Nanobody replacements against a Myxococcales Hpt domain

The starting design was a 124-residue nanobody set against the helices of an Hpt domain-containing protein from a Myxococcales bacterium. All structures and changes in binding were computed, not measured.

Target: MGDLAPVPTNAIAPAVVLDELLEQVMGDREQLALLVELFLEDLPRRVSELERAIRSGDPEQVRRAAHPMKGACAQLGAEPARQAMCAIEQAGKQRDVAQAEELADTGYAELKRLADTLREALTAGDQP

Starting nanobody: QVQLVESGGGSVQAGGSLRLSCAASGSTDDDYGMAWFRQAPGKGREGVAVIVSRPYYRDAVKGRFTISQDNAKNTLYLQMNSLKPEDTAMYYCAADDGWLSLILAIVTGNAHYWGQGTQVTVSS

This is the structural model for those sequences.
Amino acid sequence: MGDLAPVPTNAIAPAVVLDELLEQVMGDREQLALLVELFLEDLPRRVSELERAIRSGDPEQVRRAAHPMKGACAQLGAEPARQAMCAIEQAGKQRDVAQAEELADTGYAELKRLADTLREALTAGDQP
Amino acid sequence: QVQLVESGGGSVQAGGSLRLSCAASGSTDDDYGMAWFRQAPGKGREGVAVIVSRPYYRDAVKGRFTISQDNAKNTLYLQMNSLKPEDTAMYYCAADDGWLSLILAIVTGNAHYWGQGTQVTVSS
Repeated sequence: MGDLAPVPTNAIAPAVVLDELLEQVMGDREQLALLVELFLEDLPRRVSELERAIRSGDPEQVRRAAHPMKGACAQLGAEPARQAMCAIEQAGKQRDVAQAEELADTGYAELKRLADTLREALTAGDQP
Repeated sequence: QVQLVESGGGSVQAGGSLRLSCAASGSTDDDYGMAWFRQAPGKGREGVAVIVSRPYYRDAVKGRFTISQDNAKNTLYLQMNSLKPEDTAMYYCAADDGWLSLILAIVTGNAHYWGQGTQVTVSS
């Protein structure tokens, strides 16, 4: 099995480190907002696709649905959500849809936590 | 792989319009993001507009340029209205197979696939 096995903990890790994300866009708050808005706008469709893939029982559909979400979370620096999507993707690669189903609730919860954190950051005026 | 071919560039007077086209071949992936970039003489390449789930624009062109896509023809368009001399640049079509990678490319100026470019020249 791969070295990317999930670490099943989200007790103290932040959903995303906003300072690191802002550095990635060179301190440009407008571009940060654009990135976050795009992610939040597409996320419900992506979650629905993952749900359908798991229900289908087709491991390749599970892999294909999880892979871009893992990539997006990695680009945001959203490590708990990235790990959750990585675990679901790995289950799909190993043709273990039952495992993906067992991991799904945790994955959806981490995506929701990420979305809530990003949404709050957009509206809170939490800038220097 | 993906190949991108731009067309529709040319010379126009300030206030004029042009429509750029970018034909994509080798892919019909729905997650594929596509974008227009430009590079003025002596300047770095900058993102102009991107379409993933919906269009996004750089502030300098917002309200004047419109990006659109015809999936049946695998073609990306950029309608450019109210052109200014500052819009003079080589315009490039770009694509990337990452959902957010192309949005980040708007900031960084780097995408995975590029066309050859088409020249737009706007005279006073």

Numbering is sequential along each chain, not an antibody scheme. In CDR3, Trp99, Leu100, Ile103 and Leu104 covered a hydrophobic target patch including Leu35, Leu38, Phe39 and Ala72. Around it, binder Asp31 and Arg54 formed salt bridges with target Arg46 and Glu41, respectively. Each candidate was built on and compared with the reference, the best design so far.

1. With p.Asp31Asn and p.Trp99Arg, the nanobody was less likely to bind, by the model. Asp31 in CDR1 had paired with target Arg46, and Trp99 had rested against target Phe39, Asp42, Arg46 and Ala72. No reliable pose emerged, leaving the responsible replacement unclear.

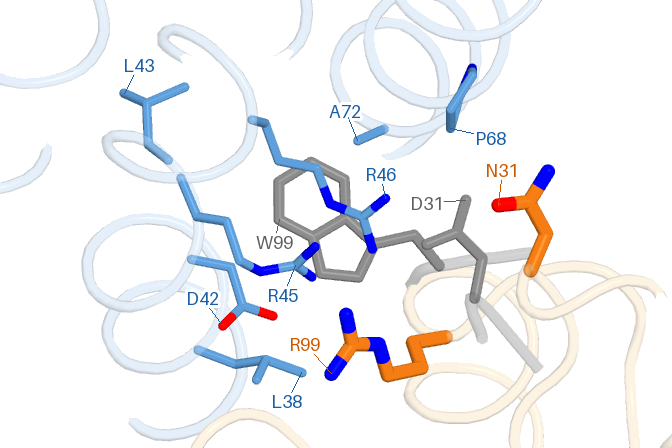
Replacements p.Asp31Asn and p.Trp99Arg are overlaid on the earlier pose near target Asp42 and Arg46, with old side chains gray, new ones orange and target residues blue. Each close-up shows one of several predicted models, with close polar atoms joined by dashes; some don't hold up in repeat predictions, and the text doesn't count them.

2. Combining p.Val52Pro and p.Leu100Ile left predicted binding about the same. CDR2 position 52 only grazed target Asp42 either way. Ile100 kept target Phe39, Ala72 and Leu76 but exchanged Leu35 for Gln75, while binder Ser101 lost its backbone hydrogen bond to Gln75. The patch apparently tolerated a differently branched hydrophobe.

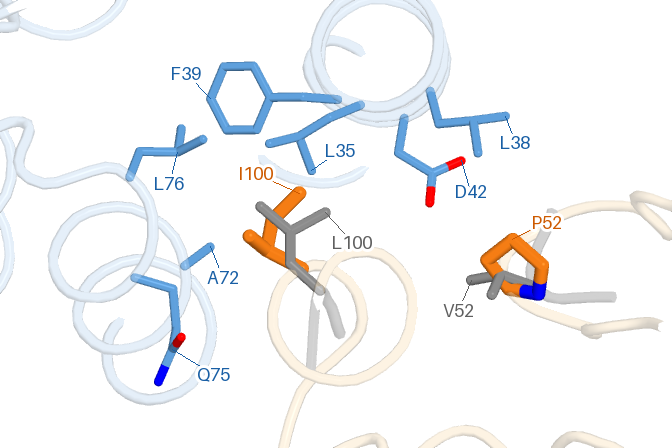
Replacements p.Val52Pro and p.Leu100Ile are shown with target Leu35, Phe39, Asp42 and Ala72.

3. The pair p.Asp31Lys and p.Ser101Tyr made little predicted difference. The salt bridge to target Arg46 and hydrogen bonds to target Gln75 vanished, and neither new residue held a steady contact. The pose shifted, and binder Ser53 switched from target Asp42 to Glu41. The lost bonds seemed dispensable in this setting.

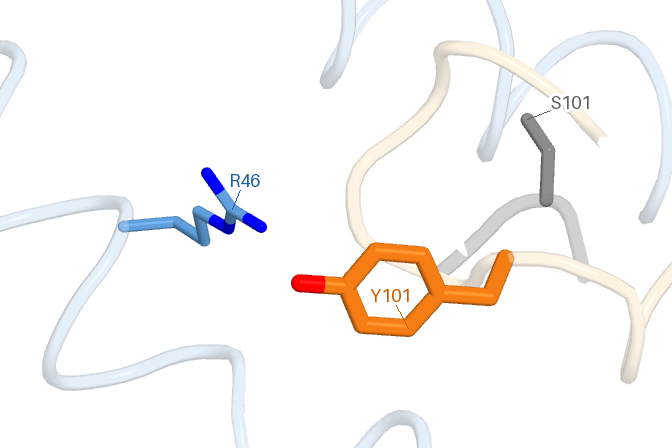
Replacement p.Ser101Tyr is shown with target Arg46, the old binder overlaid on the new pose.

4. Together, p.Trp99Arg and p.Ser101Ala were predicted to impair binding. They removed the large ring against target Phe39 and the hydroxyl bonded to target Gln75, and the model found no dependable pose. Sharing Arg99 with candidate 1 suggested that the starting design needed its tryptophan, though neither candidate isolated it.

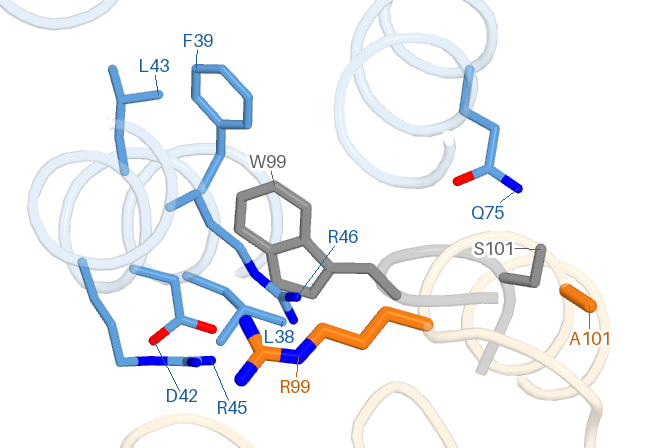
Replacements p.Trp99Arg and p.Ser101Ala are overlaid on the earlier pose near target Phe39, Asp42 and Gln75.

5. The candidate carrying p.Asp59Leu and p.Leu104Glu was more likely to bind, by the model. Asp59 in CDR2 had sat near the like-charged target Glu30; Leu59 instead lay against it and made a backbone hydrogen bond. Glu104 kept target Gln75 but lost Leu35. The pose shifted, letting framework Gly47 bond to target Gln31, although framework Glu46 approached target Asp28. Relief of repulsion at position 59 may have helped. This pair became part of the reference.

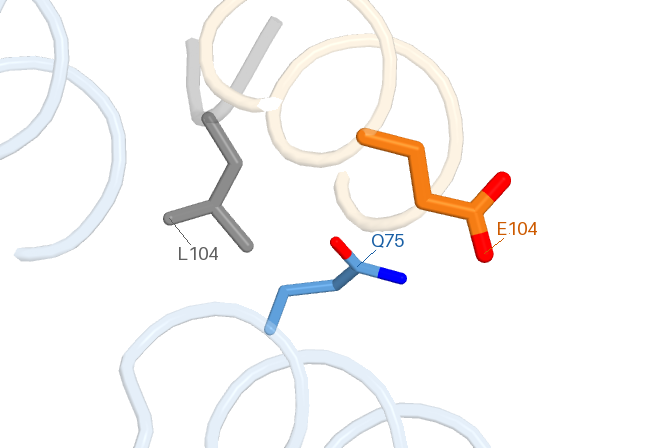
Replacement p.Leu104Glu is shown with target Gln75, the old binder overlaid on the new pose.

6. Adding p.Trp99Arg and p.Ile106Leu was predicted to improve binding. Trp99 had by now touched a broad target surface including Leu38, Phe39 and Met69; Arg99 lay against only Asp42, near the like-charged Arg45. However, binder Leu100 gained target Phe39 and Asp42. In CDR3, Leu106 kept its predecessor's contacts with target Gln31 and Leu35 and added Leu34. The shifted pose or this repacking may explain why Arg99 was now tolerated. Both replacements were kept.

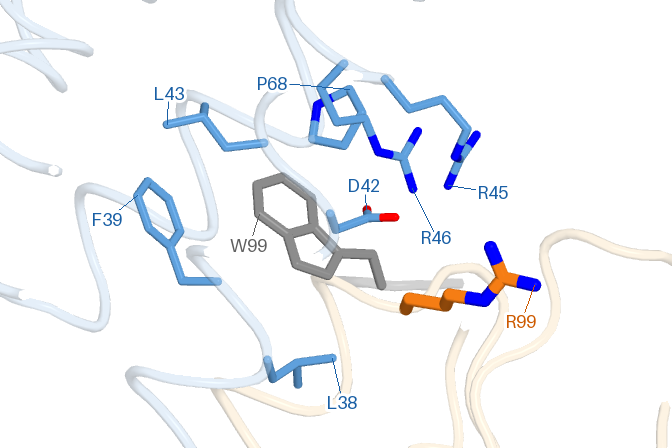
Replacement p.Trp99Arg is shown with target Leu38, Phe39, Asp42 and Arg45.

7. With p.Asp31Ser and p.Gly98Ser, the model made binding far less likely. Asp31 had bridged target Arg45 and Arg46, whereas Ser31 made no lasting contact. CDR3 position 98 just brushed target Arg46 before and after. The acid may have mattered more than in candidate 3's setting, or the loop may have needed glycine's flexibility.

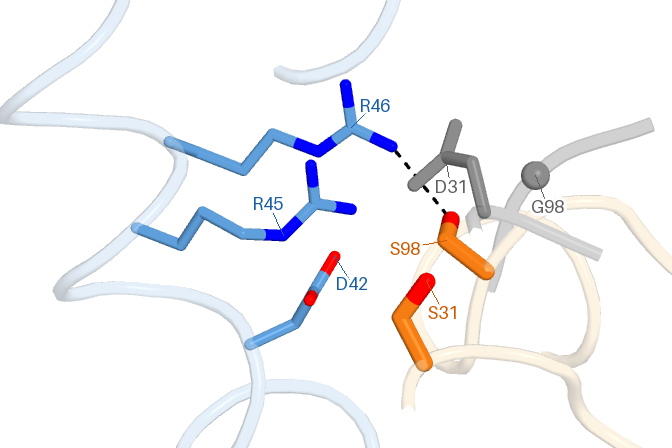
Replacements p.Asp31Ser and p.Gly98Ser are shown with target Asp42, Arg45 and Arg46.

8. The CDR2 replacements p.Tyr56Phe and p.Arg58Gln were predicted to impair binding severely. Tyr56 had touched target Glu37 and hydrogen-bonded to Glu41. Arg58 had formed salt bridges with target Asp28 and Glu30 and a hydrogen bond with Gln31. No convincing pose remained. Neutral glutamine cannot form salt bridges, making it the likelier cause.

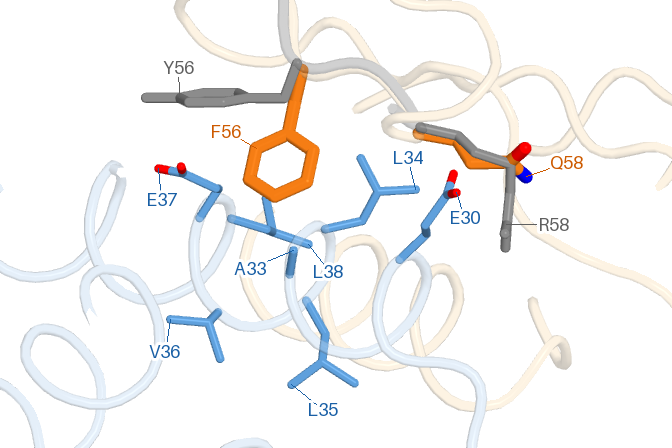
Replacements p.Tyr56Phe and p.Arg58Gln are overlaid on the earlier pose near target Glu30, Leu34 and Glu37.

9. Pairing p.Arg58Ala with p.Leu59Asp made binding much less likely, by the model, and gave no trustworthy pose. Arg58 and Leu59 had both engaged target Glu30. Removing the positive charge while restoring a negative one probably left acids facing acids.

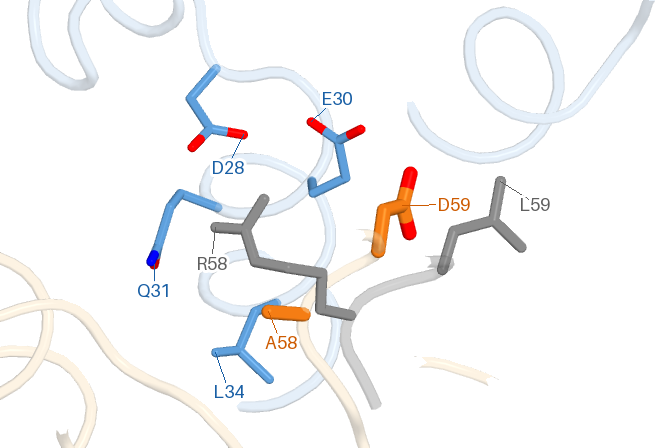
Replacements p.Arg58Ala and p.Leu59Asp are shown with target Asp28, Glu30 and Gln31.

10. For p.Ser53Lys with p.Leu106Phe, the prediction was greatly impaired binding. Ser53 in CDR2 had hydrogen-bonded to target Glu41, and Leu106 had nestled against target Gln31, Leu34 and Leu35. Either larger side chain might have crowded its site, but without a credible pose this remained a guess.

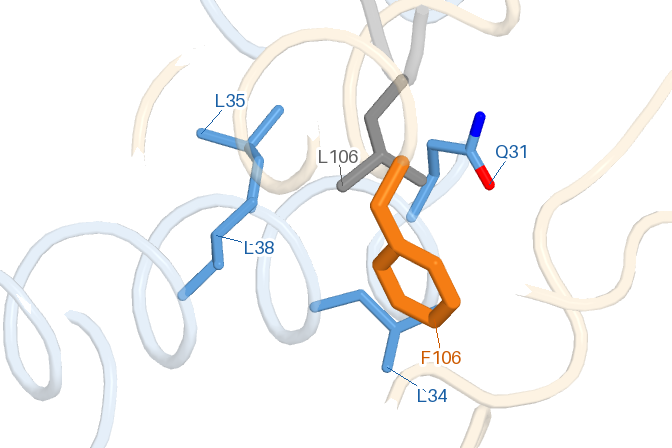
Replacement p.Leu106Phe is overlaid on the earlier pose near target Gln31, Leu34 and Leu35.

11. The combination of p.Tyr56Phe and p.Leu100Phe was predicted to improve binding. Phe56 lost the hydrogen bond to target Glu41 but lay against it and Glu37, while binder Arg54 formed a salt bridge with Glu41. Phe100 touched the same target residues as leucine (Phe39, Asp42, Arg46, Pro68, Met69 and Ala72), perhaps filling the space better. Binder Ile103 and Val107 also gained target Leu35. Both replacements entered the reference, and tolerance of Phe56 further implicated Gln58 in candidate 8.

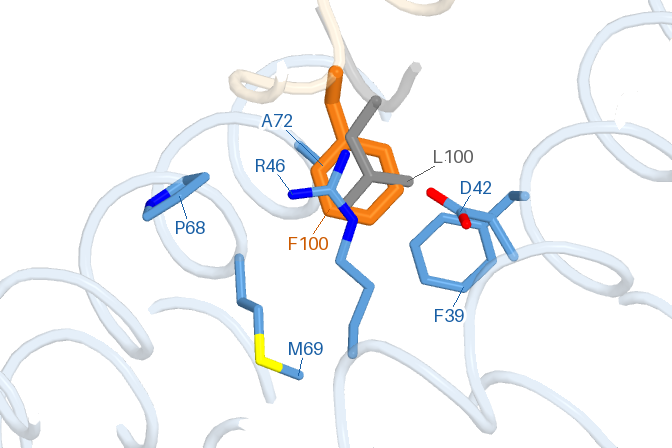
Replacement p.Leu100Phe is shown with target Phe39, Pro68, Met69 and Ala72.

12. A candidate with p.Phe56Tyr and p.Arg58Ser was far less likely to bind, by the model. Phe56 had covered target Glu37 and Glu41, and Arg58 had bridged target Asp28 and Glu30; now no pose was reliable. Since tyrosine had been tolerated earlier, losing the arginine was again the probable cause.

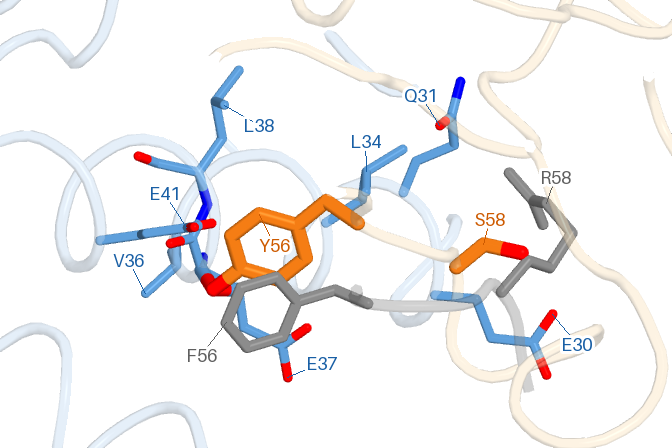
Replacements p.Phe56Tyr and p.Arg58Ser are shown with target Glu30, Gln31, Glu37 and Glu41.

13. In CDR3, p.Asp97Tyr plus p.Gly98Trp was predicted to impair binding. Position 97 had no stable target contact in either form. Gly98 had made a backbone hydrogen bond to target Arg46, which Trp98 exchanged for contact with target Pro68, possibly a poor trade.

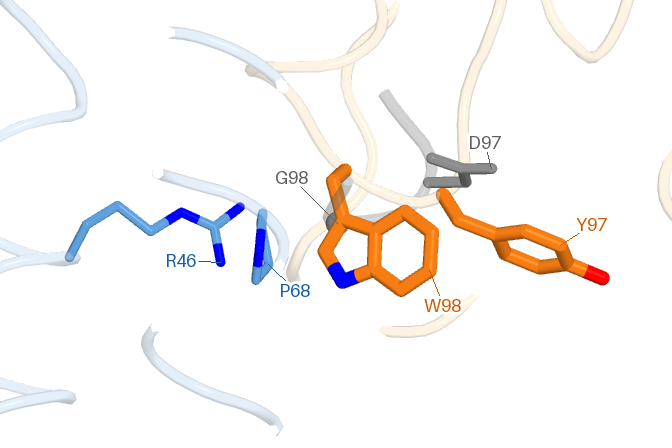
Replacements p.Asp97Tyr and p.Gly98Trp are shown with target Arg46 and Pro68.

14. Binding was less likely, by the model, after p.Gly98Trp and p.Arg99Val. Val99 met target Leu38 and Asp42, whereas Arg99 had only skimmed Arg46 and Pro68. Trp98 again swapped the backbone bond for target Pro68, which binder Phe100 no longer reached. The bulky ring may have intruded on Phe100's site.

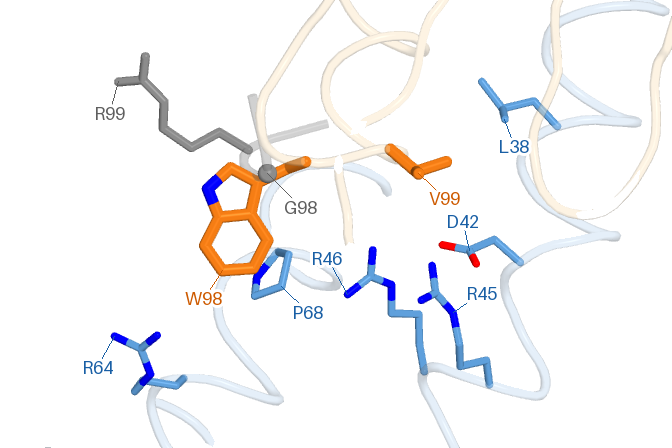
Replacements p.Gly98Trp and p.Arg99Val are shown with target Leu38, Asp42 and Pro68, the old binder overlaid on the new pose.

15. Introducing p.Gly98Trp with p.Glu104Lys was predicted to impair binding greatly. Trp98 left target Arg46 for His67, Pro68 and Gly71. Glu104 had touched target Gln75, and Lys104 hydrogen-bonded to both it and Gln24. Yet the pose moved, binder Gly47 lost its bond to target Gln31, and binder Arg99 neared the like-charged target Arg46. The new contacts apparently could not offset that rearrangement.

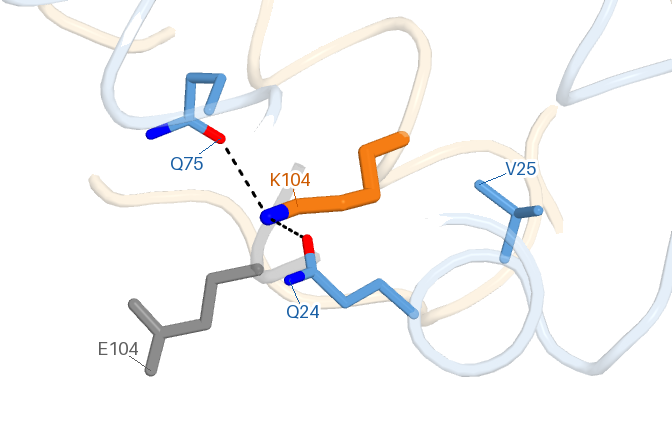
Replacement p.Glu104Lys is shown with target Gln24, Val25 and Gln75, the old binder overlaid on the new pose.

The best design was candidate 11, carrying p.Tyr56Phe, p.Asp59Leu, p.Trp99Arg, p.Leu100Phe, p.Leu104Glu and p.Ile106Leu. By the model, it was far more likely to bind than the start, with a confidently predicted interface.

Final nanobody: QVQLVESGGGSVQAGGSLRLSCAASGSTDDDYGMAWFRQAPGKGREGVAVIVSRPFYRLAVKGRFTISQDNAKNTLYLQMNSLKPEDTAMYYCAADDGRFSLIEALVTGNAHYWGQGTQVTVSS

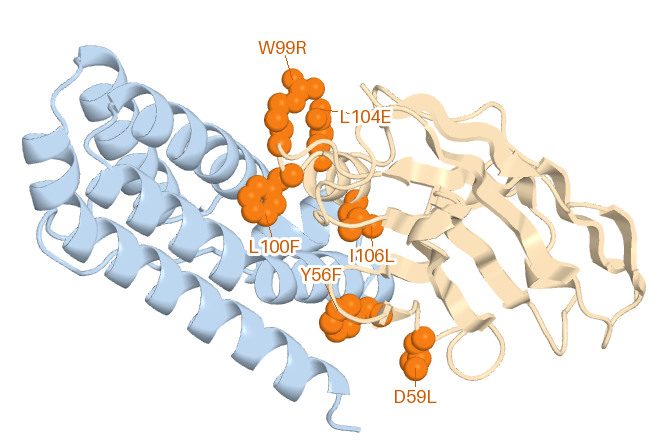
The final complex is shown with the target pale blue, the binder pale orange and side chains differing from the start as orange spheres.

For this target, the predictions favored a hydrophobic center with complementary edges. Binder Phe100 sat against target Phe39, Met69 and Ala72, while aliphatic Leu102, Ile103, Leu106 and Val107 together covered target Leu34, Leu35 and Leu38. The acidic edge at target Asp28 and Glu30 favored arginine at binder position 58 and an uncharged neighbor at 59. Binder Ser53, Arg54 and an aromatic ring at 56 suited target Glu41, while binder Asp31, Tyr32, Asp96 and Gly98 met the basic edge at target Arg45 and Arg46.

Because replacements came in pairs, individual credit remained uncertain. The predictions argued most consistently against removing binder Arg58 or enlarging Gly98, and more tentatively against an acid at 59 or added bulk at 53 and 106.